# Designing a minibinder against a Nitrospirota nucleotidyltransferase domain

An aspartate on a short strand, neighboured by valines and an arginine, marked this site on a nucleotidyltransferase domain-containing protein from a Nitrospirota bacterium. Beside the strand ran a helix mixing acidic and hydrophobic side chains. The binder was a helical protein of 90 residues. All structures and binding effects described here were computed, and none was measured.

Target sequence: MKDAGGILPCLEDKEYATMAHVYDLPKEERERFIATLAARLEQRREVAFAYVYGSFVEGAPFRDLDLGIYLTGVGEDRMTEYAIDLALELERTAGFPVDVRVLNGAPLSFLCNVFRGEIVVSRDDDLRVREVEDAVRHHLDTEPLVRRSLRELAEA

Starting binder: SVEEEIEKLIERLEERLENGLDELKKAKEAGKLTEEILEEVYEKMYKIARHYARFIKRLAEEAGIDFDEYKKRLKEIIRKAEKIYREVKR

Each trial applied one or two swaps to the best binder so far, called the working design.

## The target helix from D77 to R92

Trial 1 made K57→V/K71→R. Binder K57, on helix 2, sat close to the like-charged target R92, while K71, on helix 3, formed a salt bridge with target D85. Computed against the starting binder, the pair was positive for binding and became the working design. V57 packed against target L88, as did binder A53 in the shifted pose, and R71 kept the bridge. Trading repulsion for hydrophobic contact probably helped, though the two swaps were not separated.

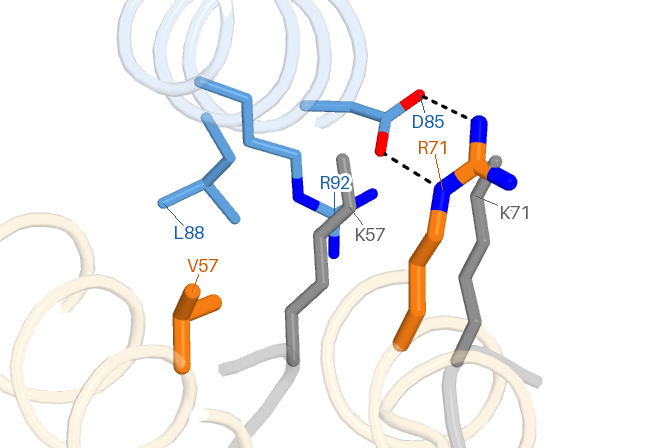
K57→V/K71→R near target D85, L88 and R92, with old side chains gray, new ones orange and target residues blue. The close-ups each come from a single predicted structure, whose polar contacts are dashed; the text counts only contacts that most of the models share.

Trial 2 made F55→A/E82→M. Binder F55 rested on target Y16, and E82 lay against D77 and T80, hydrogen-bonding to the latter. This variant was predicted to bind better and was carried forward. A55 made no lasting contact, M82 kept the packing without the hydrogen bonds, and binder R86 gained a salt bridge to target E76. Removing a negative charge beside D77 may have outweighed the lost contacts, although F55→A could also have contributed.

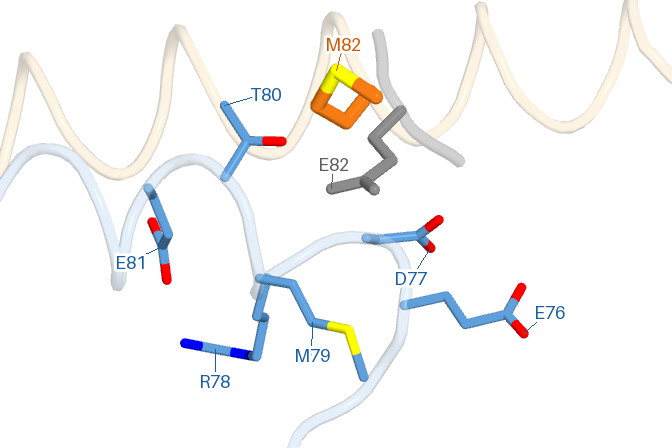
E82→M beside target E76, D77, T80 and E81.

Trial 3 made K44→R/I78→N. Binder K44 touched target L11, and I78 nestled among T80, E81 and I84. The predicted consequence was greatly weakened binding, and both swaps were dropped. The binder took a different pose, with R44 out of contact and N78 hydrogen-bonding to the backbone of target G5, I7 and L8. A polar amide plausibly suited the patch around I84 poorly, but its effect was not isolated.

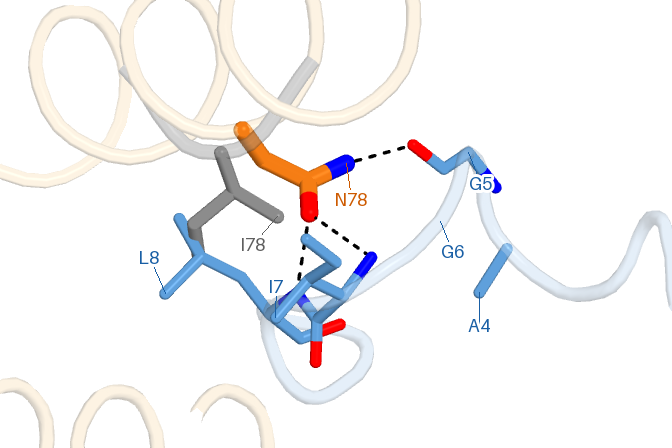
I78→N near target G5, I7 and L8, with the old binder superimposed on the new pose.

## The strand at D99 and the rim at R92

Trial 4 made Y46→H. Binder Y46, on helix 2, packed against target I84 and R101 and hydrogen-bonded to D99 and the V100 backbone. Binding was expected to increase, and H46 joined the working design. The histidine gave up I84 and V100 but hydrogen-bonded to both D99 and R101, while binder H51 settled against target Y16. A compact ring able to donate and accept hydrogen bonds seemed well suited to neighbouring acidic and basic residues.

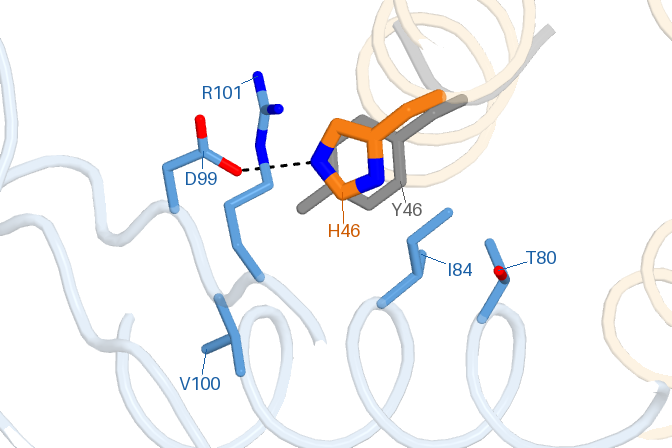
Y46→H among target I84, D99, V100 and R101.

Trial 5 made E61→F, replacing a binder glutamate that was salt-bridged to target R92. Modelled binding stayed flat, and the swap was not kept. F61 found no stable partner, and binder R50 lost its bridge to target E91. The R92 bridge apparently added little, as is common for exposed ion pairs.

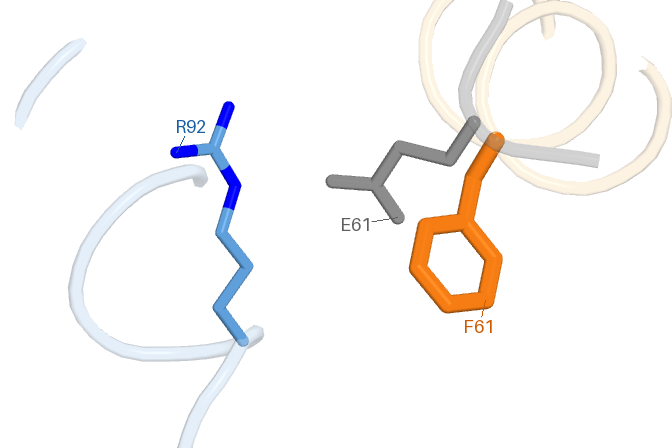
E61→F near target R92.

## Around I84 and the P107 loop

Trial 6 made K75→Y/I78→W on helix 3. Binder K75 lay along target E81 and bridged to D85, and I78 contacted T80, E81 and I84. The computed outcome was strongly negative for binding, so the pair was discarded. In a different pose, Y75 touched target L8 and W78 had no persistent contact. The lost charge, the added bulk or both may have dislodged the helix.

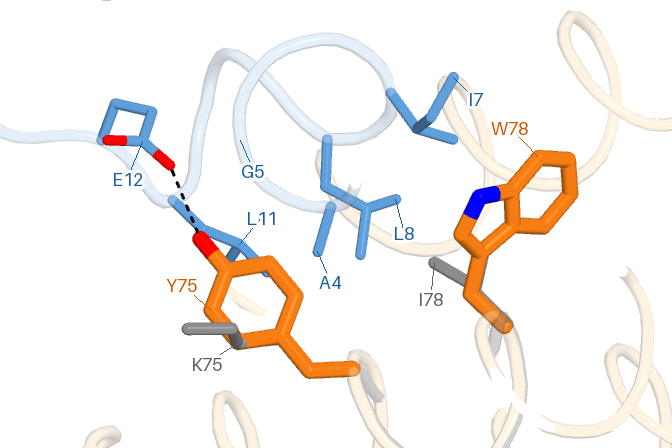
K75→Y/I78→W near target I7, L8 and L11, with the old binder superimposed on the new pose.

Trial 7 made E39→F/A49→I on helix 2, where E39 touched target P107 and A49 touched I84. The variant was predicted to bind about as well as the working design, which stayed unchanged. F39 reached F110 as well as P107, and I49 remained on I84. The extra hydrophobic surface brought no net gain, possibly because the R50 bridge to target E91 was lost.

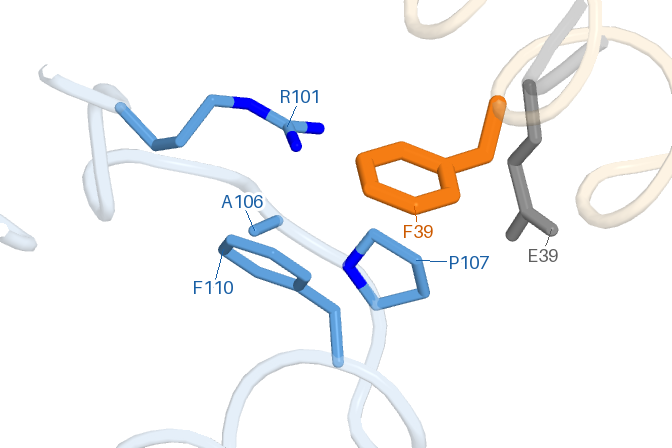
E39→F beside target P107 and F110.

Trial 8 made E39→N/Y42→H, changing the binder's contact with target P107 and its hydrogen bond to T80. Predicted binding was preserved, and neither swap was adopted. N39 still lay on P107, while H42 only grazed T80. Neither the charge at 39 nor that hydrogen bond appeared essential.

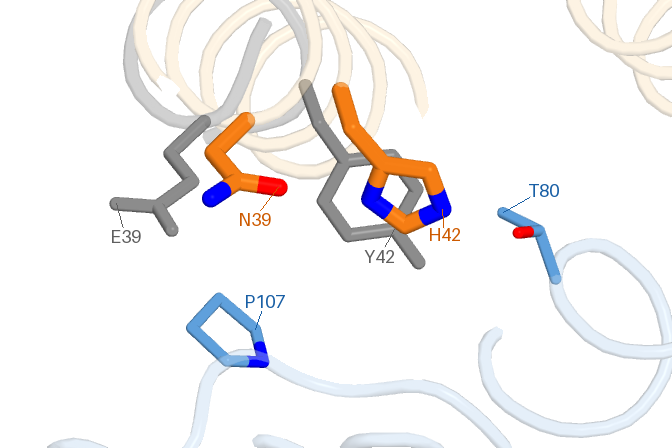
E39→N/Y42→H near target T80 and P107.

## The acidic residues D85, E91 and D99

Trial 9 made R71→T. Binder R71 both packed against target D85 and formed a salt bridge with it. Binding was expected to decrease sharply, and R71 stayed. T71 had no steady contact, and binder Y42, A53 and I78 lost their holds on target T80, L88 and I84, respectively. Since lysine had also bridged to D85, a long, positive side chain here probably anchored the surrounding interface.

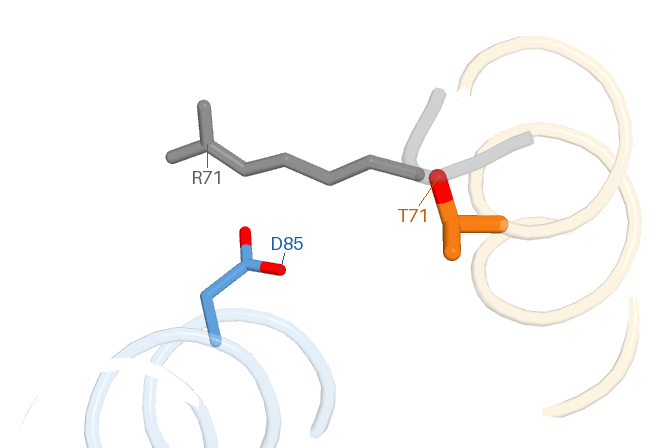
R71→T near target D85.

Trial 10 made R50→Y/Y52→N on helix 2. Binder R50 bridged target D64, E91 and D99 and hydrogen-bonded to the V98 backbone, whereas Y52 made no consistent contact. Modelled binding fell a long way, and the pair was set aside. Y50 kept the backbone bond and packed on A87, V98 and D99, while N52 remained unengaged. Leaving the acidic cluster without its positive partner was the likely cost, though N52 might have affected the binder's own fold.

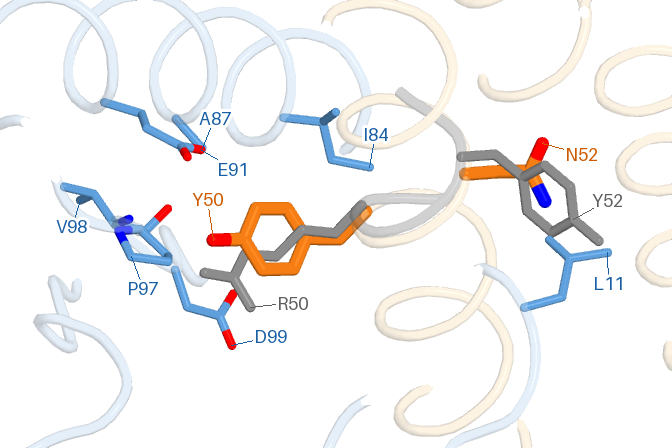
R50→Y/Y52→N near target A87, E91, V98 and D99.

Trial 11 made R54→E/E61→L. Binder R54 lay against target P97 and bridged to E91, and E61 paired with R92. The computed effect on binding was negative, and the swaps were not retained. E54 placed a like charge beside E91, L61 scarcely reached R92, and binder R50 lost its bonds to E91 and V98. Because trial 5 had tolerated losing the R92 bridge, the charge reversal was the likelier cause.

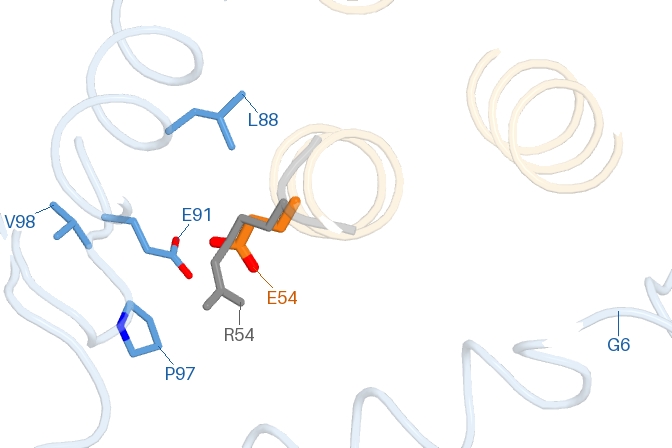
R54→E beside target L88, E91, P97 and V98.

Trial 12 made R50→N/R58→K, replacing the binder arginine in the D64, E91 and D99 cluster and another with no regular target contact. This variant was predicted to bind far worse and was dropped. N50 touched only I84, K58 stayed free, and binder K47 came close to the like-charged target R101. As in trial 10, a neutral residue at 50 seemed unable to replace the salt bridges.

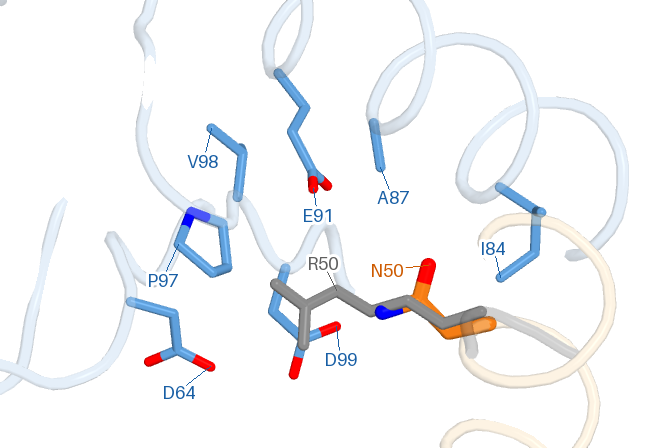
R50→N near target D64, I84, E91 and D99.

## The two ends of the target helix

Trial 13 made R54→K/R86→P. Binder R54 contacted target E91 and P97, and R86, late in helix 3, bridged to E76 and D77. The predicted consequence was much weaker binding, so the working design stood. The pose changed: K54 still bridged to E91 and reached I84, L88 and V98, but P86 lost contact. Proline lacks a backbone NH and may have disrupted the helix, although the lysine could have shared the blame.

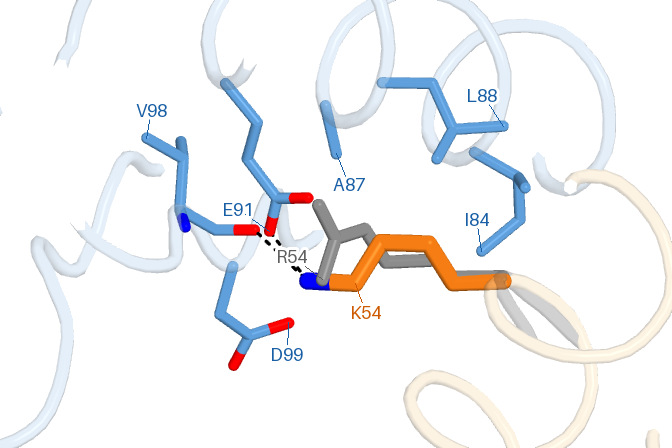
R54→K among target I84, L88, E91 and V98, with the old binder superimposed on the new pose.

Trial 14 made R58→A/E61→D. Binder R58 had no lasting partner, and E61 bridged to target R92. Binding was expected to stay level, and the swaps were not taken up. D61 kept the bridge and A58 remained out of contact, suggesting a permissive edge.

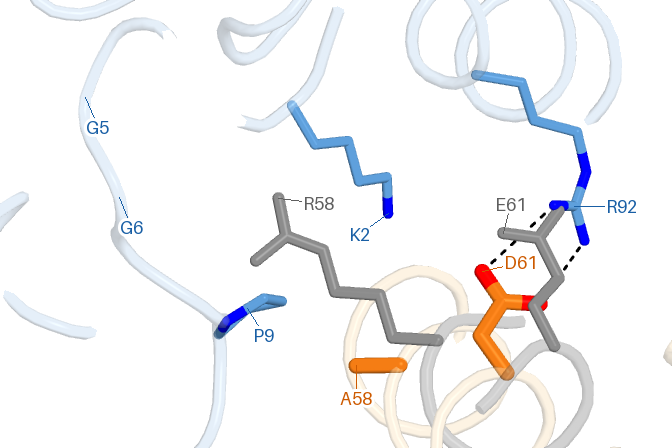
R58→A/E61→D near target G6, P9 and R92.

Trial 15 made Y42→H/R86→Y, removing the binder's hydrogen bond to target T80 and its bridges from position 86 to E76 and D77. Modelled binding stayed flat, leaving the working design unchanged. H42 merely brushed T80, Y86 packed on E76, and binder R90 formed a new bridge to E76. That compensation may explain the tolerance, and it suggested that trial 13 had suffered from more than a lost charge.

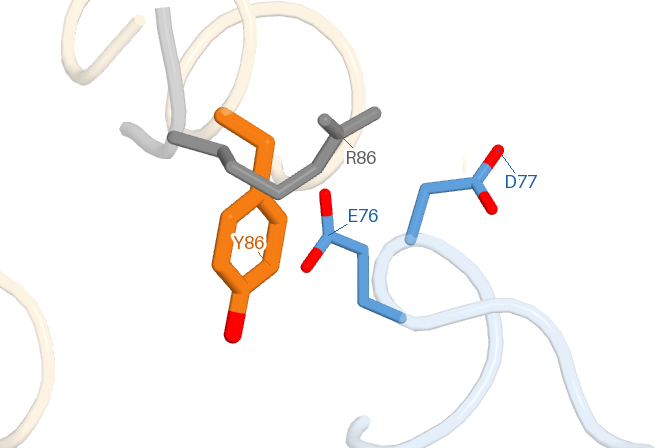
R86→Y beside target E76 and D77.

## What the target wanted

The best design came from trial 4 and carried Y46→H/F55→A/K57→V/K71→R/E82→M. It was predicted to bind far better than the starting binder, with a confidently modelled interface.

Final binder: SVEEEIEKLIERLEERLENGLDELKKAKEAGKLTEEILEEVYEKMHKIARHYARAIVRLAEEAGIDFDEYRKRLKEIIRKAMKIYREVKR

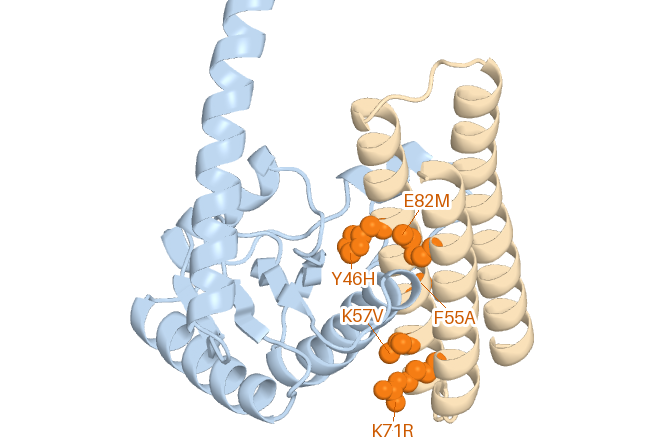
The final complex, with the target pale blue, the binder pale orange and the side chains changed from the start as orange spheres.

The predictions favored long, positive side chains facing the target's acids: binder R50 at D64, E91 and D99, R71 at D85, and probably R54 at E91 and K75 at D85. They preferred histidine to tyrosine at binder 46, against target D99 and R101. Moderately sized hydrophobic residues appeared to suit the target helix, with V57 on L88, I78 on I84 and M82 by D77 and T80, though these were only changed alongside other swaps.

Binder positions 39, 42, 49, 58, 61 and 86 accepted some changes without predicted gain. The models argued against a short, neutral residue at 71 and, on the evidence of paired swaps, against neutral residues at 50, an acid at 54, polar or bulky replacements at 78 and proline within helix 3.